# Fitting a minibinder to a DUF309 protein, mutation by mutation

The site on this DUF309 domain-containing protein from Chloroflexineae posed a problem of mixed chemistry. Its helices presented tryptophans and small aliphatic side chains among glutamates, lysines and arginines, so a binder had to cover nonpolar surface while accommodating charges of both signs. Every structure and outcome described here was a computational prediction, and none was measured in a laboratory.

Target sequence: MGSSDHQCSEAADALVCGIHLFNQGEFWHAHEQWEICWRAAQGMDADFYQALIQSAAALVKWRQGNLRGLRLNWAKAQRRLSRLPSFYRGIDLARLQTAMTALVNDPELASAPVLDLPPAQ

Starting minibinder, 75 residues: MLTIKEFIEGMSKALFEGNPSAAEKLLEAWREGKVKISREELKEVIRELKRRFKSHNIDWEDQEEVLSIYEREIR

Predicted starting complex, target first:
Amino acid sequence: MGSSDHQCSEAADALVCGIHLFNQGEFWHAHEQWEICWRAAQGMDADFYQALIQSAAALVKWRQGNLRGLRLNWAKAQRRLSRLPSFYRGIDLARLQTAMTALVNDPELASAPVLDLPPAQ
Amino acid sequence: MLTIKEFIEGMSKALFEGNPSAAEKLLEAWREGKVKISREELKEVIRELKRRFKSHNIDWEDQEEVLSIYEREIR
């Protein structure tokens, strides 16, 4: 019954919709979904969604061939992620950090990071 | 002709991605009457985009340039 458009239009599904868009390389669209999440968030949740948004921003710069922009935006995301548990809201944040670090260290050979979907509740 | 939604999304995307050329083209389209949005409505769009951008604390030279372009238009 749910299409990806249907899932993307519901606030409760915005984290998951953003993950799908991120994994498709739609970084601006992913950030729009995570912004919905962020507006309703406090504390560690707010930090979590901002880190995802900042990661999307870094990947925009990587796609543009702007390696300084990649590094600058990832540094902000990484600082935020370092204050969060390595597994948060069903997301393996340590894996994201590893993938992004590899990308920053070798932008020519790395592939875009992929986020796992959180377990269904 | 651009819909209001397409125009706002374009301005948001140009800011997020740091694309001054896209930002200039969108504002030119608005000046040419290709978007049915008043100057006061444009001011509100820009204020909102600025609030969202600043809250994410993203450091992009290109994005600061886009923001400057938007603010100059509504002076």

At the start, the binder's first helix laid Glu9, Ser12, Lys13 and Phe16 against target Trp28. Its third helix met the region around target Glu35 and Trp38, and the following loop and fourth helix reached target Lys61. Each binder mutant was compared with the best design up to that point, called the reference.

## Lys13 to Gln

Changing Lys13 to Gln was predicted to boost binding. Both side chains rested against target Trp28, so the contacts did not explain the gain, although a shorter, neutral group may have sat more comfortably there. This mutant became the reference.

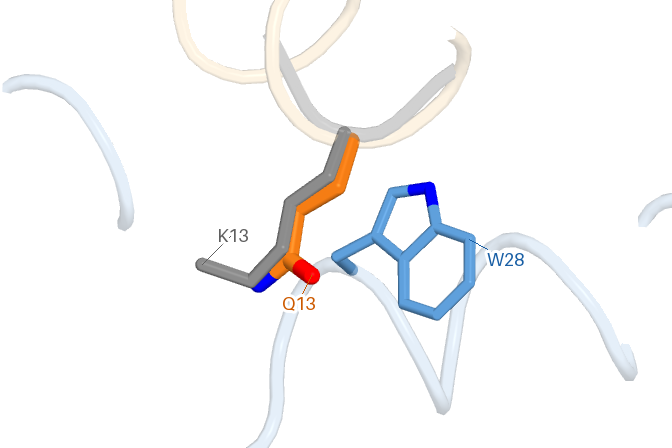
Lys13 to Gln beside target Trp28, with the old side chain in gray, the new one in orange and the target in blue. Here and below, any dashes link polar atoms that lie close in one sampled model; the description keeps to bonds found in a majority of the models.

## Asn57 to Glu

The loop mutation Asn57 to Glu was predicted to be tolerated. Glutamate kept a backbone hydrogen bond to target Lys76 but exchanged packing against that lysine for a salt bridge with target Arg80. The trade appeared even, and the reference stayed.

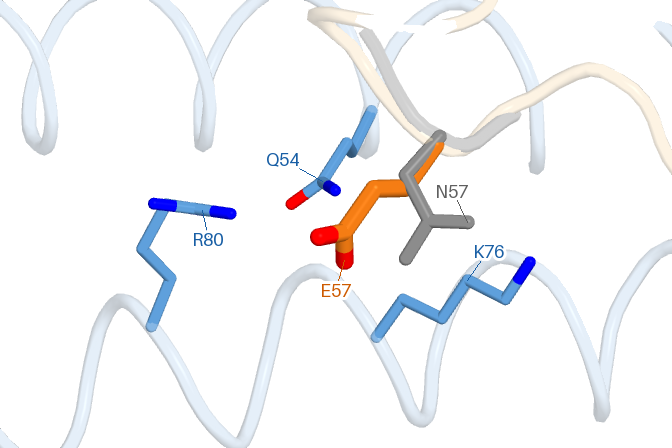
Asn57 to Glu with target Gln54, Lys76 and Arg80.

## His56 to Leu

With His56 changed to Leu, predicted binding was about the same. Leucine preserved the packing against target Trp38 and Ile53 but lacked histidine's side-chain hydrogen bonds to target Glu35 and Gln50. New contacts, including a salt bridge from binder Glu61 to target Arg68, may have compensated. The reference was unchanged.

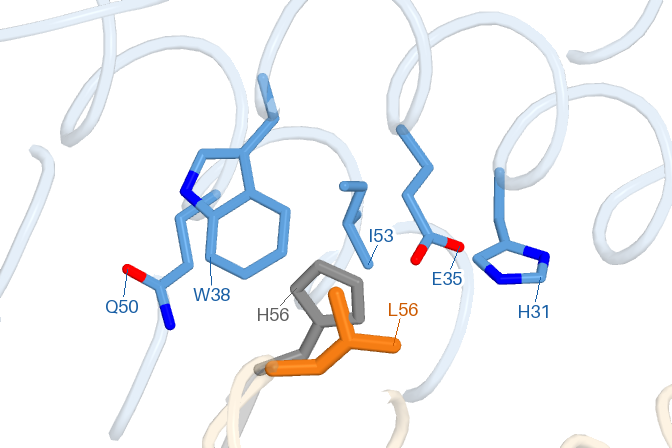
His56 to Leu among target His31, Glu35, Trp38, Gln50 and Ile53.

## His56 to Leu, Asn57 to Glu and Trp60 to Asp

The modelled interface improved when His56 to Leu, Asn57 to Glu and Trp60 to Asp were combined. Leu56 and Glu57 made the contacts they had made separately. Binder Trp60 had lain against target Lys61, Arg68, Gly69 and Leu72, whereas aspartate formed a salt bridge with that lysine.

An acid plausibly suited this basic patch, but Asp60 was never tested alone, so the gain could have depended on the combination. All three mutations were carried forward.

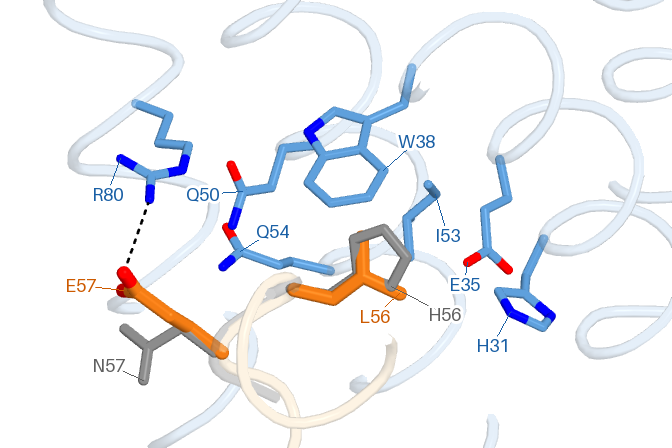
His56 to Leu and Asn57 to Glu, with target residues including Trp38, Ile53 and Arg80.

## Ser12 to Val, Glu17 to Phe and Leu56 to Met

Together, Ser12 to Val, Glu17 to Phe and Leu56 to Met were predicted to be severely damaging. The mutant could not be placed reliably on the target and was dropped. Valine lacked the hydroxyl needed for serine's hydrogen bond to target Trp28, but no single mutation could be blamed.

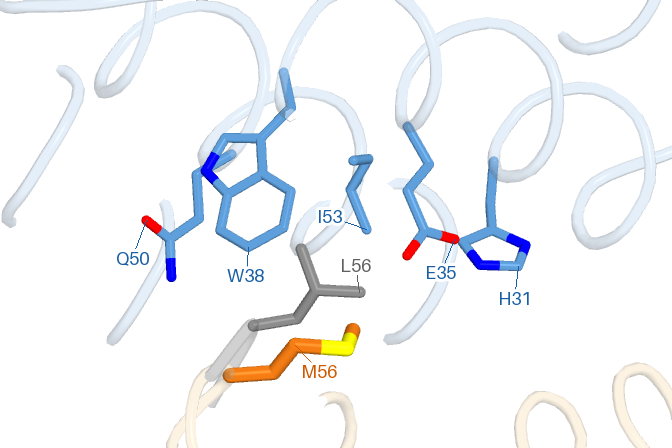
Leu56 to Met, overlaid on the reference pose, near target Glu35, Trp38 and Ile53.

## Glu17 to Trp

The Glu17 to Trp mutant was predicted to bind far worse. Tryptophan retained contact with target Val60 and added packing against target Gln64, yet binder Ser12 lost its hydrogen bond to target Trp28. The bulky ring may have shifted the first helix, gaining local contact at the expense of the overall fit. Glu17 stayed.

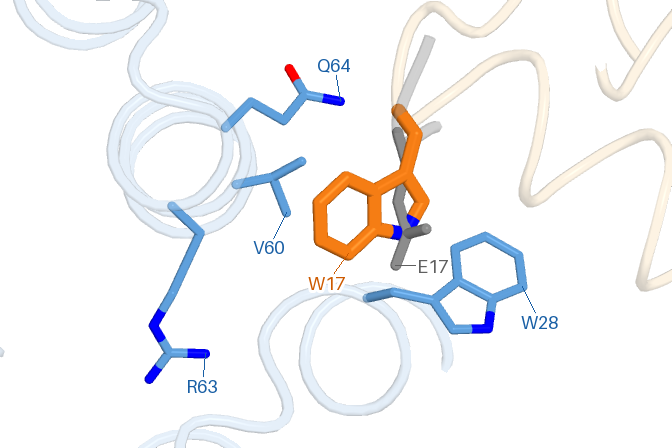
Glu17 to Trp with target Trp28, Val60, Arg63 and Gln64.

## Glu17 to Met, Arg52 to Glu and Ser55 to Thr

Combining Glu17 to Met, Arg52 to Glu and Ser55 to Thr was predicted to diminish binding. Met17 and Thr55 reproduced the old contacts. The charge reversal at binder position 52 created a salt bridge with target Arg39 but turned the one with target Glu35 into a close approach of like charges. Binder Glu9 and Ser12 also came away from target Trp28. The contributions could not be separated, and none of the mutations was kept.

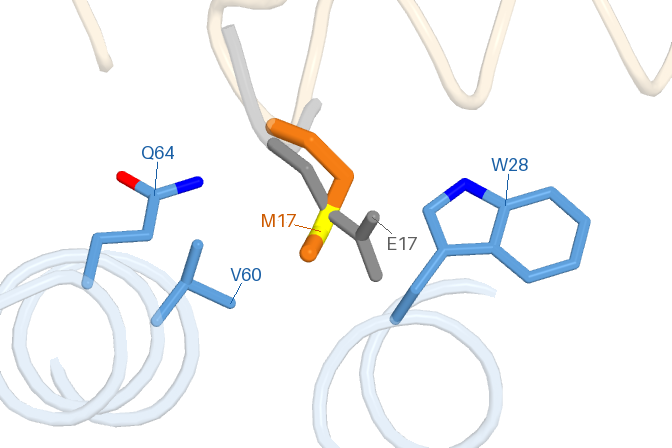
Glu17 to Met near target Trp28, Val60 and Gln64.

## Gln63 to Asn

Shortening Gln63 to Asn, in the fourth helix, was predicted to be advantageous. Either amide hydrogen-bonded to target Lys61, and the differences lay elsewhere. Binder Arg52 gained a salt bridge with target Glu32 and binder Asp60 a hydrogen bond to target Asn66, while binder Asp62 lost its salt bridge with target Lys61. The shorter side chain perhaps let the binder settle more favorably. This mutant became the reference.

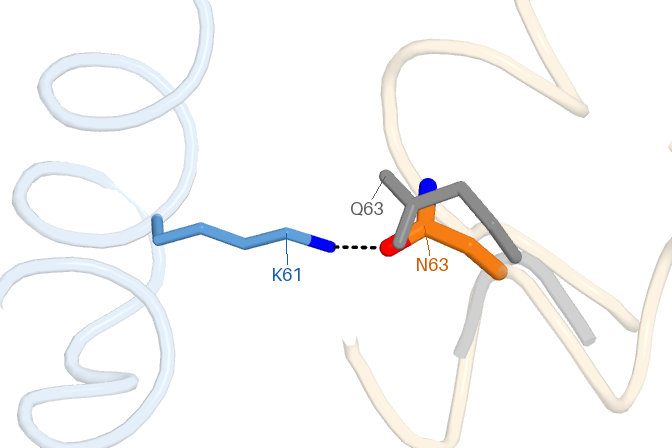
Gln63 to Asn beside target Lys61.

## Gln13 to Ala, Phe16 to Lys and Leu56 to Ala

The modelled interface deteriorated sharply with Gln13 to Ala, Phe16 to Lys and Leu56 to Ala. No dependable bound arrangement emerged, and the mutant was discarded. The alanines trimmed side chains that had covered target Trp28, Trp38 and Ile53, while lysine brought charge to a largely nonpolar contact. Any of these could have contributed.

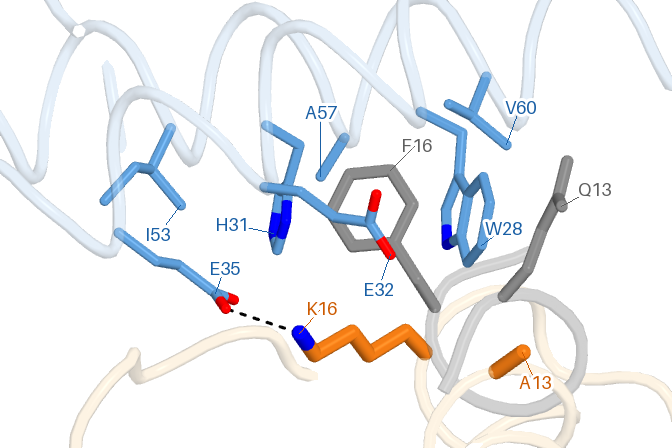
Phe16 to Lys and Gln13 to Ala, with target residues including Trp28, His31, Ala57 and Val60.

## Phe16 to Lys

On its own, Phe16 to Lys was predicted to be highly damaging. Phenylalanine had nestled among target Trp28, His31, Ala56, Ala57 and Val60, whereas the lysine mutant had no trustworthy placement. Burying a charge means stripping away its water, a cost this pocket probably could not repay. The mutation was rejected, and it could by itself have accounted for the preceding result.

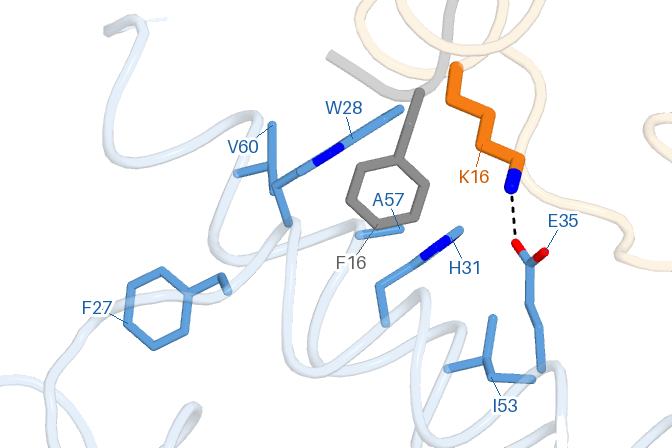
Phe16 to Lys amid target residues including Phe27, Trp28, His31 and Val60.

## Glu9 to Phe

Mutating Glu9 to Phe was predicted to diminish binding greatly. Glutamate had leaned on target Trp28, but the new ring only grazed it. Binder Ser12 lost its hydrogen bond to that tryptophan, Phe16 its contact with target Ala56, and Arg52 its salt bridge with target Glu32. Aromatic rings need suitable geometry to stack, which this position apparently did not offer. Glu9 was retained.

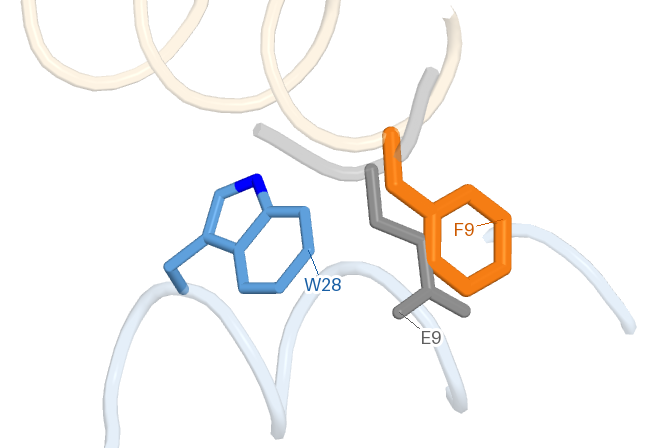
Glu9 to Phe next to target Trp28.

## Ser12 to Glu, Leu56 to Asn and Glu57 to Leu

A mutant carrying Ser12 to Glu, Leu56 to Asn and Glu57 to Leu was predicted to bind much worse. Glu12 gave up the hydrogen bond to target Trp28 and brought negative charge near target Glu32 and Glu35. Asn56 scarcely reached target Trp38 and Ile53, and Leu57 could not form the salt bridge with target Arg80. Each was a plausible liability, and the set was dropped.

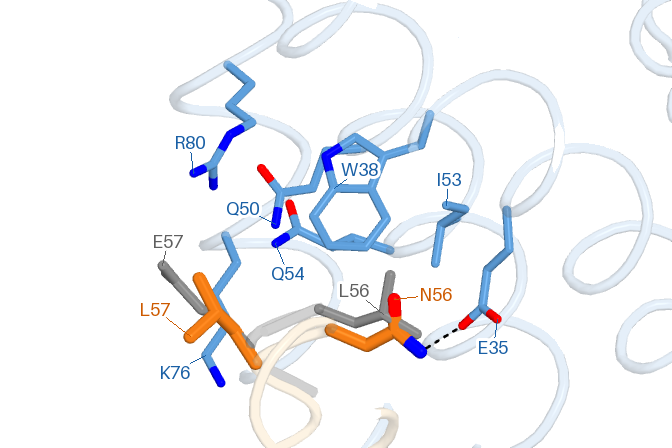
Leu56 to Asn and Glu57 to Leu, with target residues including Trp38, Ile53, Lys76 and Arg80.

## Phe16 to Leu

With Phe16 changed to Leu, the modelled interface deteriorated markedly. Leucine reached most of the same pocket but missed target Ala56, and binder Ser12 lost contact with target Trp28. Taken with the lysine mutant, this suggested that the pocket required the size and flat shape of the ring as well as its nonpolar character. Phe16 stayed.

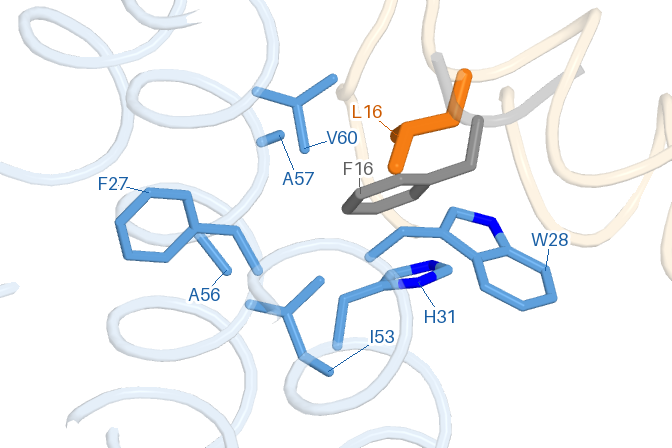
Phe16 to Leu among target residues including Trp28, His31, Ala56, Ala57 and Val60.

## Glu61 to Tyr

Glu61 to Tyr was predicted to be neutral. Tyrosine lay against target Arg68, which glutamate had only brushed. The added contact brought no evident benefit, perhaps because it was peripheral, and the reference stood.

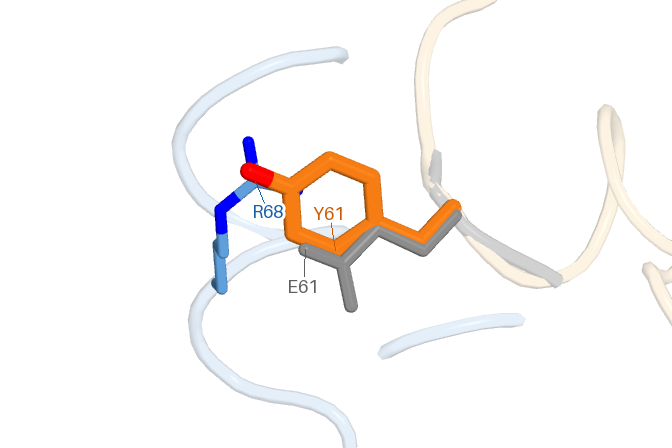
Glu61 to Tyr beside target Arg68.

## Ser12 to Glu

The single mutation Ser12 to Glu was predicted to be damaging. Glutamate still touched target Trp28 but no longer hydrogen-bonded to it, and it approached target Glu35. Binder Glu9 also left the tryptophan and lay near target Glu32, which lost its salt bridge with binder Arg52. A small, neutral hydroxyl seemed better suited to this acidic neighborhood, and Ser12 remained.

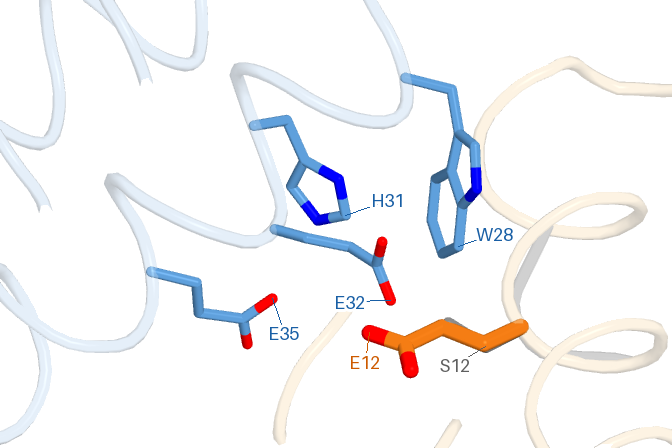
Ser12 to Glu with target Trp28, His31, Glu32 and Glu35.

## Arg52 to Asn

Predicted binding hardly moved when Arg52 was changed to Asn. The salt bridges with target Glu32 and Glu35 disappeared, but so did the proximity of like charges at target Arg39. These effects may have cancelled, or the bridges may have been worth little, as is common where water competes for charges. The mutation was not adopted.

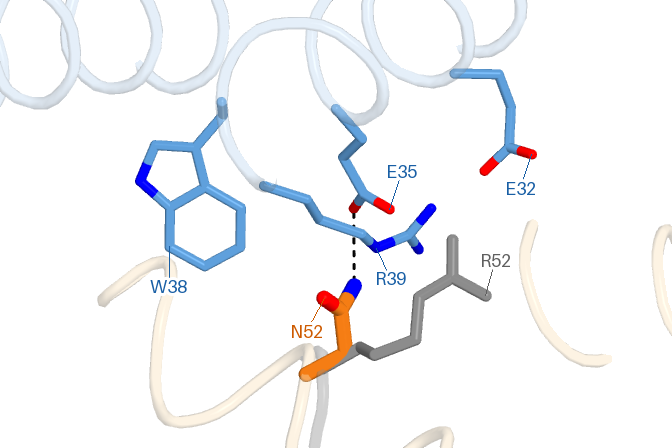
Arg52 to Asn near target Glu32, Glu35, Trp38 and Arg39.

## Ile58 to Phe

In the loop, Ile58 to Phe was predicted to diminish binding substantially. Both residues sat against target Ala57, and the contacts offered no explanation for the loss. The ring may have been too large for a space that accommodated isoleucine. The reference kept Ile58.

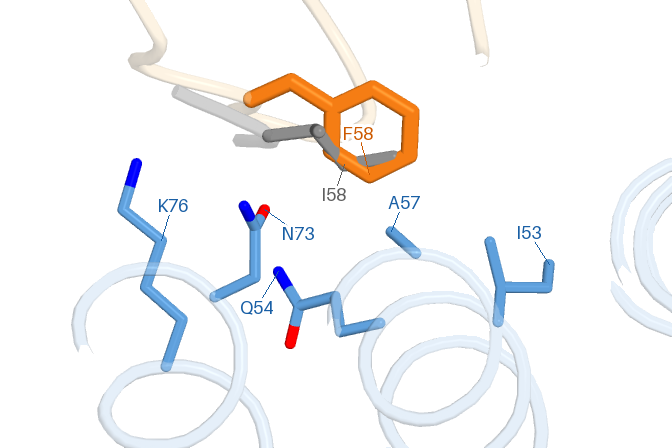
Ile58 to Phe with target Ile53, Gln54, Ala57, Asn73 and Lys76.

## Glu57 to Asp

Trimming Glu57 to Asp was predicted to be tolerated. The backbone hydrogen bonds to target Gln54 and Lys76 persisted, while the salt bridge moved from target Arg80 to that lysine. Acids of either length could apparently find a basic partner here. Glu57 stayed in the reference.

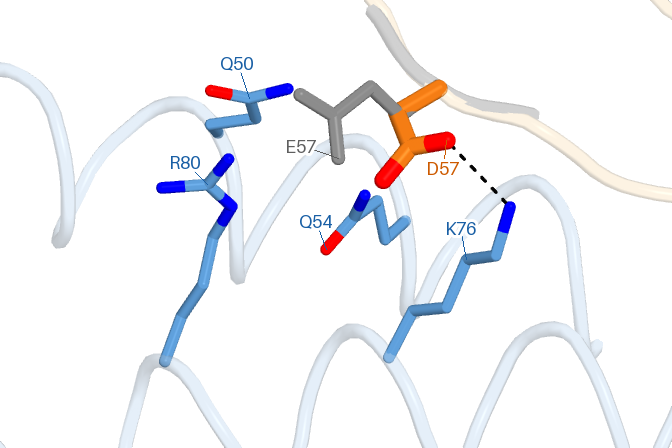
Glu57 to Asp near target Gln50, Gln54, Lys76 and Arg80.

## Glu9 to Val

The Glu9 to Val mutant was predicted to bind worse. Valine maintained contact with target Trp28, but binder Ser12 lost both its packing and its hydrogen bond there. Like phenylalanine at this position, valine seemed to unsettle the serine one helical turn away. It was not kept.

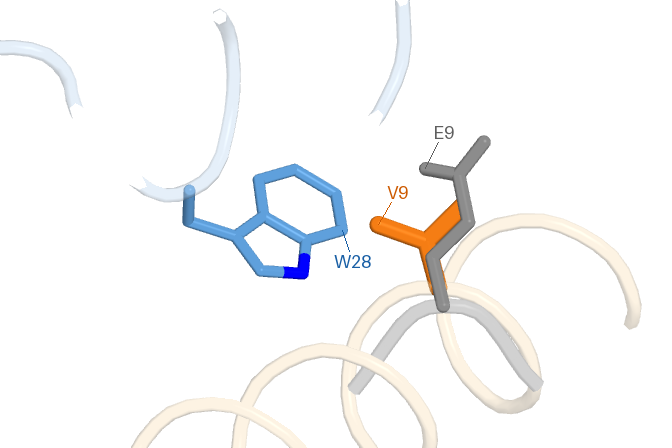
Glu9 to Val beside target Trp28.

## The resulting design

The best design carried Lys13 to Gln, His56 to Leu, Asn57 to Glu, Trp60 to Asp and Gln63 to Asn. It was predicted to bind far better than the starting minibinder, and its interface was modelled with confidence.

Its sequence: MLTIKEFIEGMSQALFEGNPSAAEKLLEAWREGKVKISREELKEVIRELKRRFKSLEIDDEDNEEVLSIYEREIR

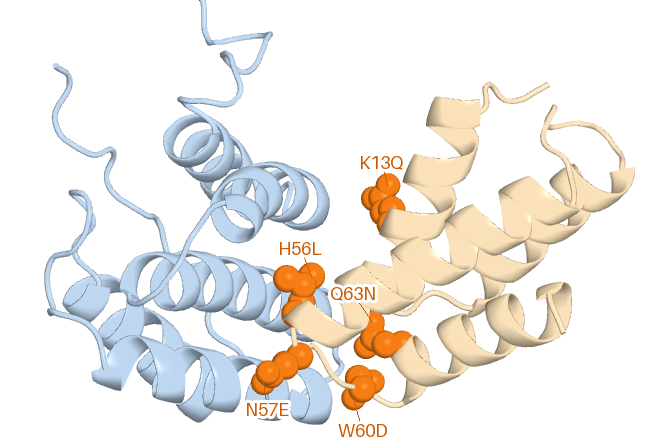
The whole complex, with the target in pale blue, the binder in pale orange and the side chains that differ from the start as orange spheres.

## What this target wants from a binder

On the binder's first helix, the predictions favored phenylalanine at position 16, filling the pocket between target Trp28 and Val60, and serine at 12, hydrogen-bonded to that tryptophan. Every mutant seen to lose this bond was predicted to bind worse. Glutamine was preferred to lysine at binder position 13, and glutamate to the replacements tried at 9 and 17.

Further along the binder, the favored arrangement had leucine at 56 against target Trp38 and Ile53, isoleucine at 58 against target Ala57, and a short amide at 63 bonded to target Lys61. Acids at binder positions 57, 59 and 60 paired with target Arg80, Lys76 and Arg68, respectively, although the changes at 56, 57 and 60 showed a benefit only as a group. Binder positions 52, 57 and 61 allowed some variation.

The predictions argued against lysine or leucine at binder position 16, an acid at 12, nonpolar replacements at 9, and bulky rings at 17 or 58. An added local contact counted for little when the fit around target Trp28 was disturbed.